# Substitutions in a minibinder against PhnN

The target was ribose 1,5-bisphosphate phosphokinase PhnN from Pseudomonadota.

Target sequence: MRGRLIYLIGPSGAGKDSLLDAARESLAGRGVRIARRVITRSAEAVGEAAHSVSPQEFERLEAQGAFALSWRANGLAYGITVEIDEWLASGEQVLVNGSRGYLGTARERYPDLLAVLLSVEQDVLRQRLHARGRETAEQIESRLARNALFAGELDDYIRLDNSTPLSESVERLLALIDEHVPRD

Starting binder sequence: QSYSFESERELRAALRFLERVLDGELDRDYFDDDDEDADTPAARARARAAADTPEGRRDRAWARRTYDRLSQ

Predicted complex (target, then binder):
Amino acid sequence: MRGRLIYLIGPSGAGKDSLLDAARESLAGRGVRIARRVITRSAEAVGEAAHSVSPQEFERLEAQGAFALSWRANGLAYGITVEIDEWLASGEQVLVNGSRGYLGTARERYPDLLAVLLSVEQDVLRQRLHARGRETAEQIESRLARNALFAGELDDYIRLDNSTPLSESVERLLALIDEHVPRD
Amino acid sequence: QSYSFESERELRAALRFLERVLDGELDRDYFDDDDEDADTPAARARARAAADTPEGRRDRAWARRTYDRLSQ
């Protein structure tokens, strides 16, 4: 039985990375792999969830057909290698930390993907973005307004609330996977 | 398509964001990644460099349509 792609999306500050870090062992126990992202952020490594390459190397890999999914955002390039197709064929589930704007294209390749929107109440998200200390109040309000734009354009997804303690969100993610993803 | 804004302030912020995408200062997915920097000079420079790529043109087309819809 072929595994299913789980396409996790959500606005910055929603806690996607923290959720995945917290859920990693439990996901592995359910046969869910978290796909590594290949990213063109040339000056900095982005932990264990990503592999940094130069823009030139990214273009070479893309031209060679190395990516199952690839997109551009914020002037950077992101790729998920075709290795996920071998995992899916073996019956493993694959979770991708994806982009909201790329979801439509991702569905062309994986029509049965499970889209999961990590959502956070507006006031909670505002507080989290302020705590990051990277943006002005005006920039934060622009992000919140942008989130409303994307929510109105997305369809056929399951909402996962991350406004409460992280352990509750992990439980919700696992229950959502157990409900919507076949297991032997 | 359905848009839900709780205040005129939120709508104005959305329109300002769309204007910046149209100007090539930001792209559509600029704020999706938890690890991405905010609206910085470096991020704006990357967005301008990408503005005439197929992806950048798609972002601006989307921004034009959405702006026109919201401003009616």
């Amino acid at each position: 039985m072929r595994g299913r792609l789980i396409y996790l999306i959500g606005p910055s500050g929603a806690g996607k990375d923290s959720l995945l870090d917290a859920a990693r062992e439990s996901l592995a126990g359910r046969g869910v792999r978290i796909a590594r992202r290949v990213i063109t952020r040339s000056a900095e490594a982005v932990g264990e969830a990503a592999h940094s390459v130069s823009p030139q190397e990214f273009e070479r890999l893309e031209a060679q057909g190395a990516f199952a999914l690839s997109w551009r955002a914020n002037g950077l390039a992101y790729g998920i290698t075709v290795e996920i197709d071998e995992w899916l064929a073996s019956g493993e589930q694959v979770l991708v930390n994806g982009s909201r704007g790329y979801l439509g294209t991702a569905r062309e390749r994986y029509p049965d993907l499970l889209a999961v929107l990590l959502s956070v109440e507006q006031d909670v998200l505002r507080q989290r973005l302020h705590a990051r200390g990277r943006e002005t109040a005006e920039q934060i309000e622009s992000r919140l307004a942008r989130n409303a734009l994307f929510a109105g354009e997305l369809d056929d997804y399951i909402r996962l609330d991350n406004s409460t303690p992280l352990s509750e969100s992990v439980e919700r993610l696992l229950a959502l996977i157990d409900e919507h993803v076949p297991r032997d | 398509q359905s848009y839900s804004f709780e205040s005129e302030r939120e709508l104005r912020a959305a329109l300002r964001f769309l204007e910046r995408v149209l100007d090539g200062e930001l792209d559509r997915d600029y704020f999706d990644d938890d690890d991405e920097d905010a609206d910085t000079p470096a991020a704006r420079a990357r967005a301008r460099a990408a503005a005439d790529t197929p992806e950048g043109r798609r972002d601006r087309a989307w921004a034009r349509r959405t702006y026109d819809r919201l401003s009616q």

All structures and effects on binding described here were computational predictions, not measurements.

## 1. F5R and D33Q

The first mutant, F5R with D33Q, was predicted to impair binding. In the starting binder, Phe5 lay against target Ala148 and Leu149, while Asp33 formed a salt bridge with target Arg37. The mutant could not be placed reliably. Putting a charge beside a nonpolar patch may have hurt, as may neutralizing the aspartate.

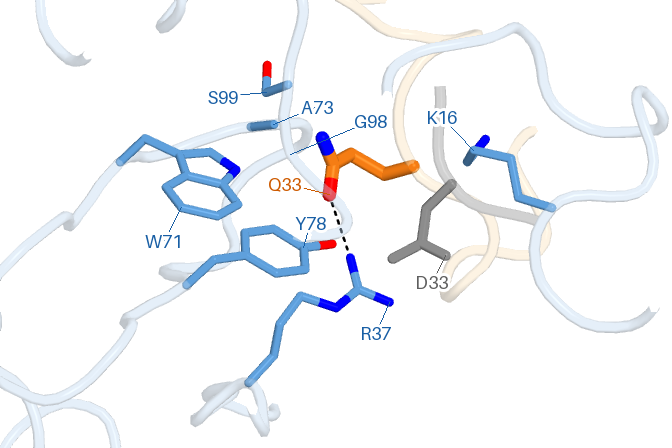
D33Q, with the old side chain in gray, the new one in orange, and target residues including Lys16 and Arg37 in blue. Dashes in these pictures mark polar contacts in a single prediction; the description keeps to bonds found in a majority of the models.

## 2. A14F and D29Y

With A14F and D29Y, the modelled interaction got weaker. Ala14, on the binder's first helix, had touched target Leu149, and its loop residue Asp29 had hydrogen-bonded to target Ser99. No dependable pose emerged, so crowding by the aromatic rings remained only a possible cause.

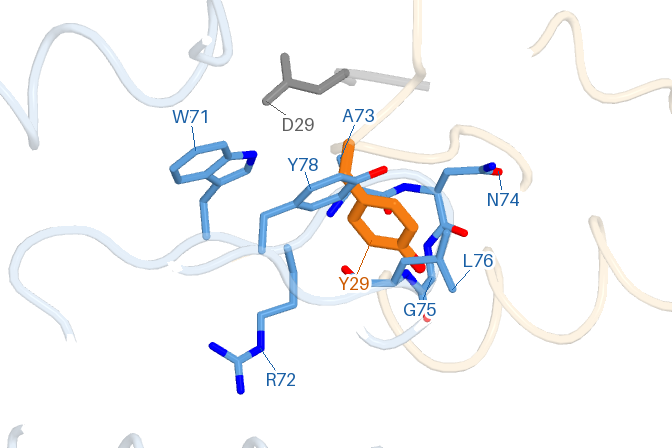
D29Y laid onto the earlier pose, near target Trp71, Ala73 and Asn74.

## 3. E10D and E36S

E10D and E36S left predicted binding about the same. Binder position 10 traded a hydrogen bond to target Gln122 for a salt bridge with Arg126, though it sat near the target's like-charged Glu141. Binder Ser36 lost the glutamate's salt bridge to target Arg41. Gains and losses may have cancelled, and the starting design was retained.

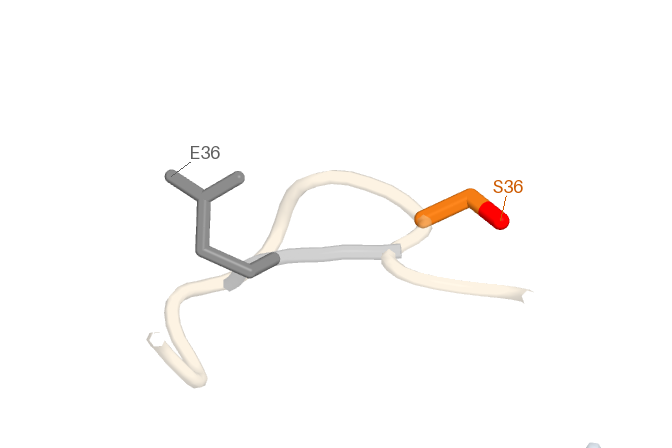
E36S, with the old binder laid onto the new pose and no target residue close enough to draw.

## 4. D29R and D39A

The pair D29R and D39A was computed to be highly unfavorable. Binder Asp29 had bonded to target Ser99, whereas Asp39 only grazed target Glu135 and Gln139. The mutant's placement was uncertain, but a less acidic loop plausibly suited this arginine-rich site poorly.

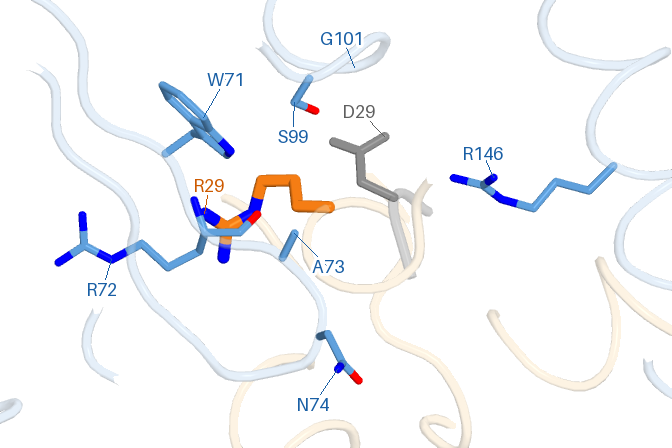
D29R laid onto the earlier pose, near target Asn74, Ser99 and Arg146.

## 5. R16P, F17S and L70F

Together, R16P, F17S and L70F were expected to hurt binding. Binder Phe17 had rested on target Arg146 and Leu149, while the other two positions hardly reached the target. No reliable complex was obtained. Serine may have given up useful packing, and proline may have distorted the first helix.

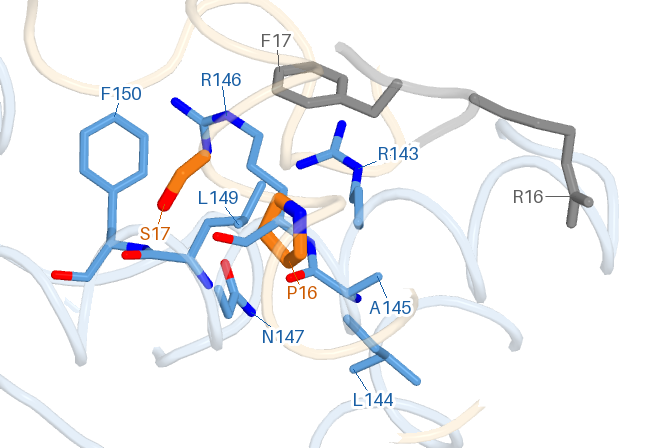
F17S and R16P laid onto the earlier pose, beside target Arg146, Leu149 and Phe150.

## 6. R16H, R28W and D34Y

Combining R16H, R28W and D34Y weakened the modelled interaction. Binder Arg28 had paired with target Glu153, and Asp34 had hydrogen-bonded to the backbone of target Gly13, Lys16 and Asp17. Aromatic side chains seemed poor substitutes for these charged groups, although the new contacts could not be determined.

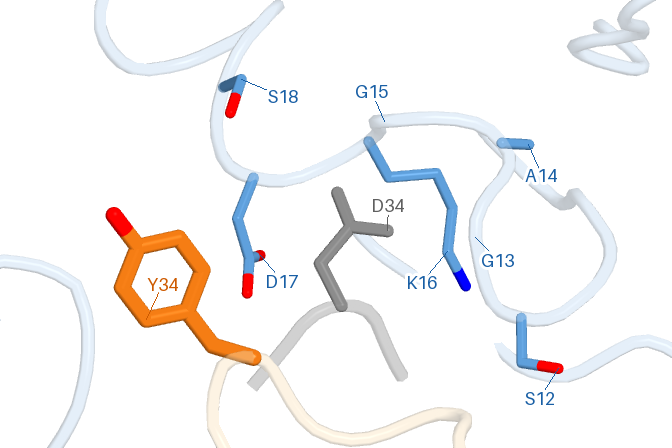
D34Y beside target Gly13, Lys16 and Asp17.

## 7. E10N, A14P and D32N

The mutant carrying E10N, A14P and D32N was computed to be unfavorable. Binder Asp32 had formed a salt bridge with target Arg146, which neutral asparagine could not reproduce, and Pro14 risked disrupting the binder's first helix. Without a trustworthy pose or single substitutions, the cause stayed open.

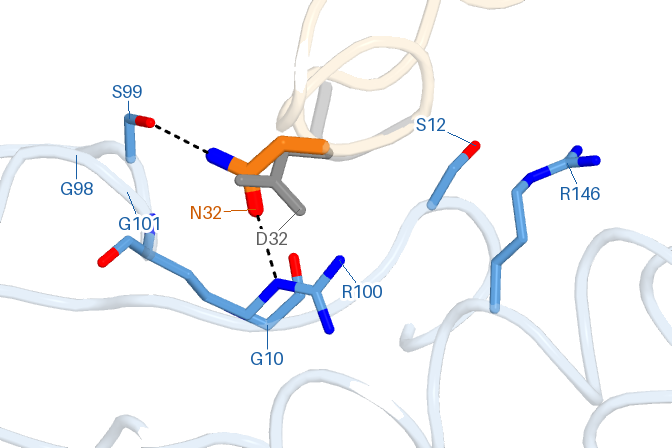
D32N near target Ser99, Arg100 and Arg146.

## 8. D29S, F31L and D32E

D29S, F31L and D32E were predicted to improve binding greatly. The pose shifted, and binder Ser29 hydrogen-bonded to target Asn74 instead of Ser99. Binder Glu32 took over the bond to Ser99, kept one to the target's Arg100 backbone and lay against Phe150, giving up the salt bridge to Arg146. Binder Leu31 retained a backbone bond to target Ser12 and nestled against Arg146, Leu149 and Phe150, whereas phenylalanine had leaned on Arg143 and Arg146.

The longer acid and the leucine's nonpolar contacts may have seated the loop better, but no substitution was isolated. All three were carried forward as the best design so far.

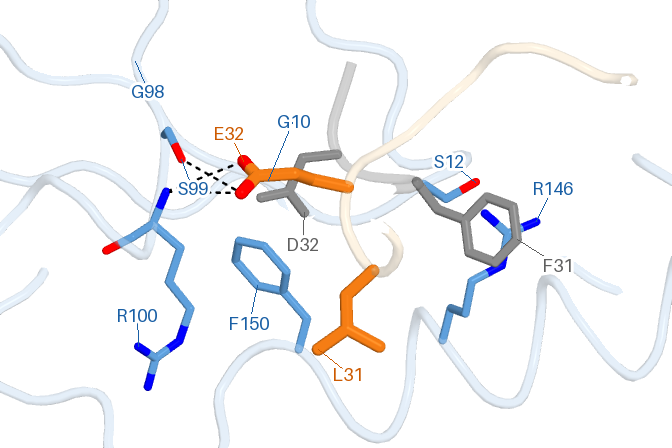
D32E and F31L among target Ser12, Ser99, Arg100, Arg146 and Phe150.

## 9. A14F and R46T

Adding A14F and R46T made the modelled interaction much weaker. Arg46, on the binder's second helix, had bonded to the backbone of target Asn74 and touched Gly75, probably beyond threonine's reach. Like the earlier A14F mutant, this one had no convincing pose, hinting that bulk beside target Leu149 was also a problem.

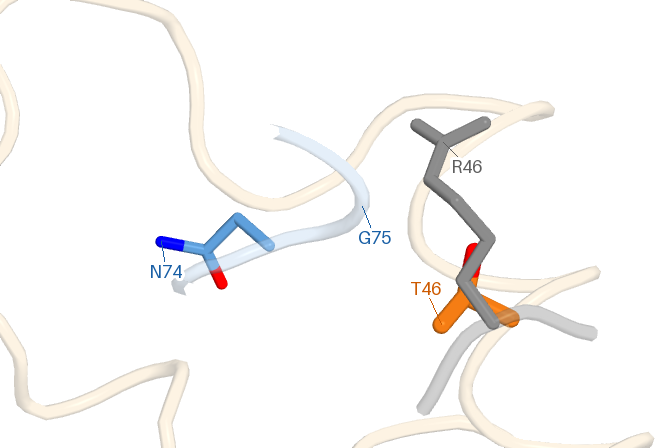
R46T beside target Asn74 and Gly75.

## 10. E6R and A14L

E6R with A14L was expected to hurt badly. Binder Glu6 had contacted target Gln122 and Asp123 and formed a salt bridge with Arg126; its replacement made no lasting contact. Binder Leu14 reached target Ala145 and Arg146 as well as Leu149. That extra packing either failed to offset the charge reversal or was itself unhelpful.

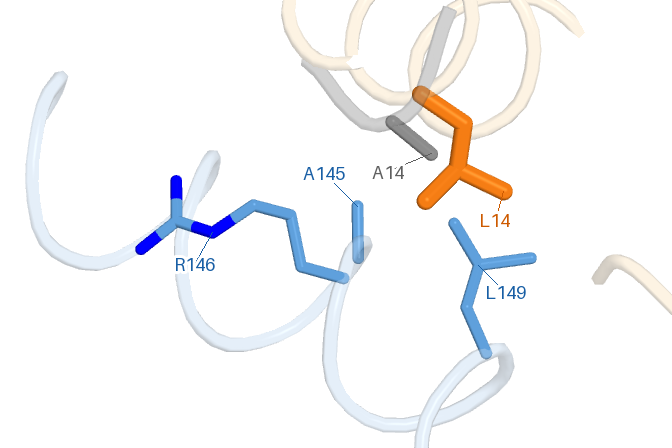
A14L against target Ala145, Arg146 and Leu149.

## 11. R9A and L31V

For R9A and L31V, the computed effect was strongly unfavorable. Binder Ala9 lost the arginine's contact with target Glu141. In a shifted pose, binder Val31 merely brushed target Ser12 and Asn74, without leucine's packing against Arg146, Leu149 and Phe150. Valine was possibly too short for that patch, though R9A may have shared the blame.

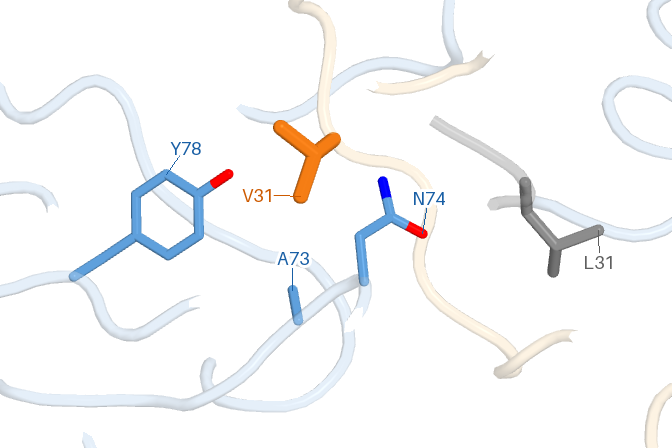
L31V near target Ala73, Asn74 and Tyr78, with the old binder laid onto the new pose.

## 12. E32H and E36D

E32H and E36D were predicted to impair binding severely. The binder moved, and its His32 touched target Arg100, Gly101 and Phe150 but lacked glutamate's hydrogen bonds to Ser99 and the Arg100 backbone. Binder Asp36 preserved the salt bridge with target Arg134, albeit near acidic Glu135, so position 32 seemed the likelier cause.

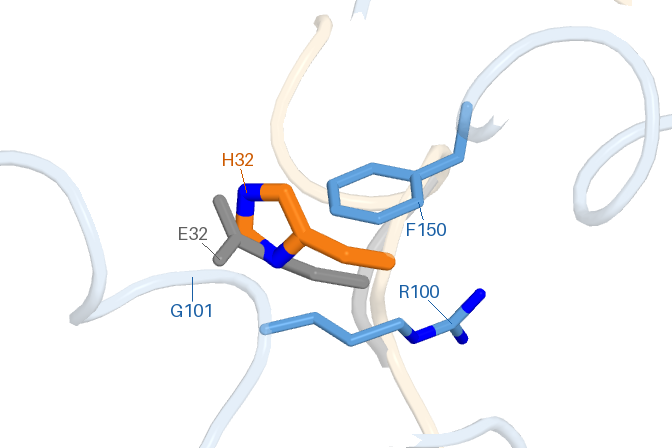
E32H near target Arg100, Gly101 and Phe150, with the old binder laid onto the new pose.

## 13. E10T and Y30F

With E10T and Y30F, the modelled interaction got stronger. Binder Glu10 had paired with target Arg126 but sat close to the negative Glu141. Threonine gave up the salt bridge, added a side-chain hydrogen bond to Glu141 and touched target Ala145 as well as Leu144. Binder Phe30 kept the backbone bond to target Arg146 but lost tyrosine's packing there.

Replacing repulsion with a hydrogen bond was a plausible explanation, although Y30F could also have contributed. Both substitutions joined the best design so far.

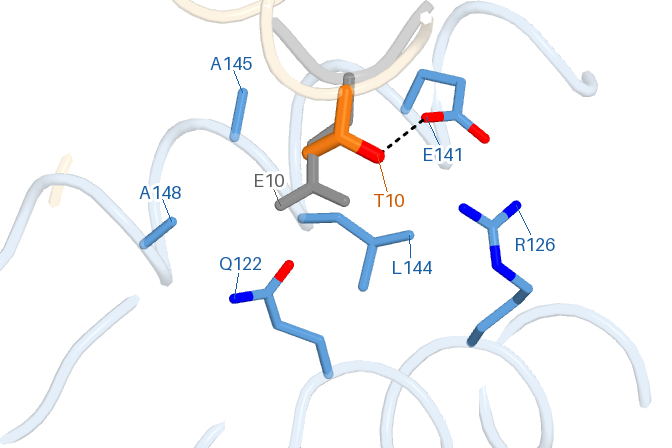
E10T among target Arg126, Glu141, Leu144 and Ala145.

## 14. E6K, V21I and E32F

The combination of E6K, V21I and E32F was expected to hurt. Binder Lys6 stayed against target Gln122 but lost the salt bridge to Arg126, and binder position 21 had no stable contact before or after. In the altered pose, binder Phe32 touched target Arg100, Gly101 and Phe150 without hydrogen bonding. Losing either acid could have accounted for the result.

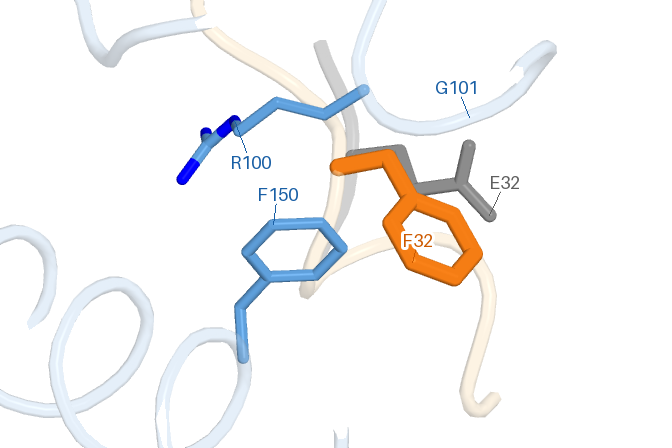
E32F near target Arg100, Gly101 and Phe150, with the old binder laid onto the new pose.

## 15. A14F, E32L and D37Q

A14F, E32L and D37Q were computed to be very unfavorable. The mutant had no credible pose, leaving only the old contacts as a guide. Leucine could not supply the side-chain hydrogen bonds of binder Glu32, glutamine lacked the charge that paired binder Asp37 with target Arg146, and phenylalanine again added bulk at position 14.

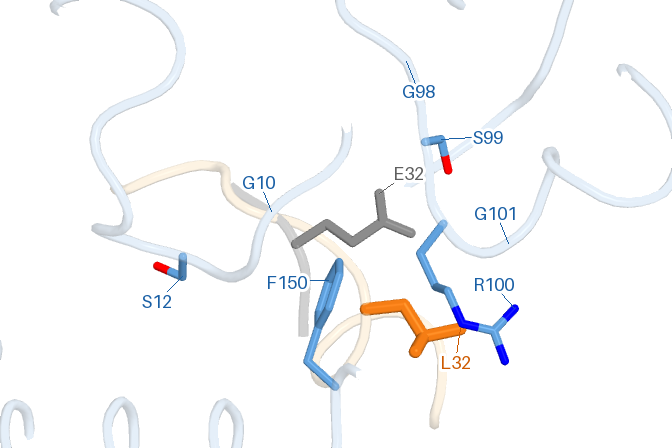
E32L near target Ser99, Arg100, Gly101 and Phe150.

## The final design and what the predictions favored

Mutant 13 was the best overall, carrying E10T, D29S, Y30F, F31L and D32E. It was predicted to bind far better than the starting design, with a confidently modelled interface.

Final binder sequence: QSYSFESERTLRAALRFLERVLDGELDRSFLEDDDEDADTPAARARARAAADTPEGRRDRAWARRTYDRLSQ

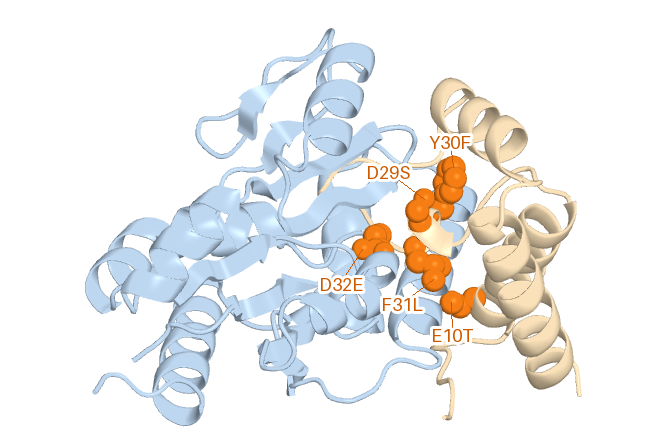
The final complex, with the target in pale blue, the binder in pale orange and side chains that differ from the start as orange spheres.

The predictions favored a binder loop with serine at 29 bonding to target Asn74, leucine at 31 against target Leu149 and Phe150, and glutamate at 32 bonding to target Ser99 and the Arg100 and Gly101 backbone. Beyond these, binder Asp33, Glu36 and Asp37 met the target's cluster of Arg134, Arg143 and Arg146. Nearer its N-terminus, the favored binder had an acid at 6 facing target Arg126, threonine at 10 beside target Glu141, and Ala14, Phe17 and Leu18 covering target Leu149.

The predictions disfavored mutants with bulk at binder position 14, proline in the first helix, valine at 31, positive charge at 6 or 29, or no acid at 32. Every mutant combined substitutions, so these preferences for individual positions remained inferences.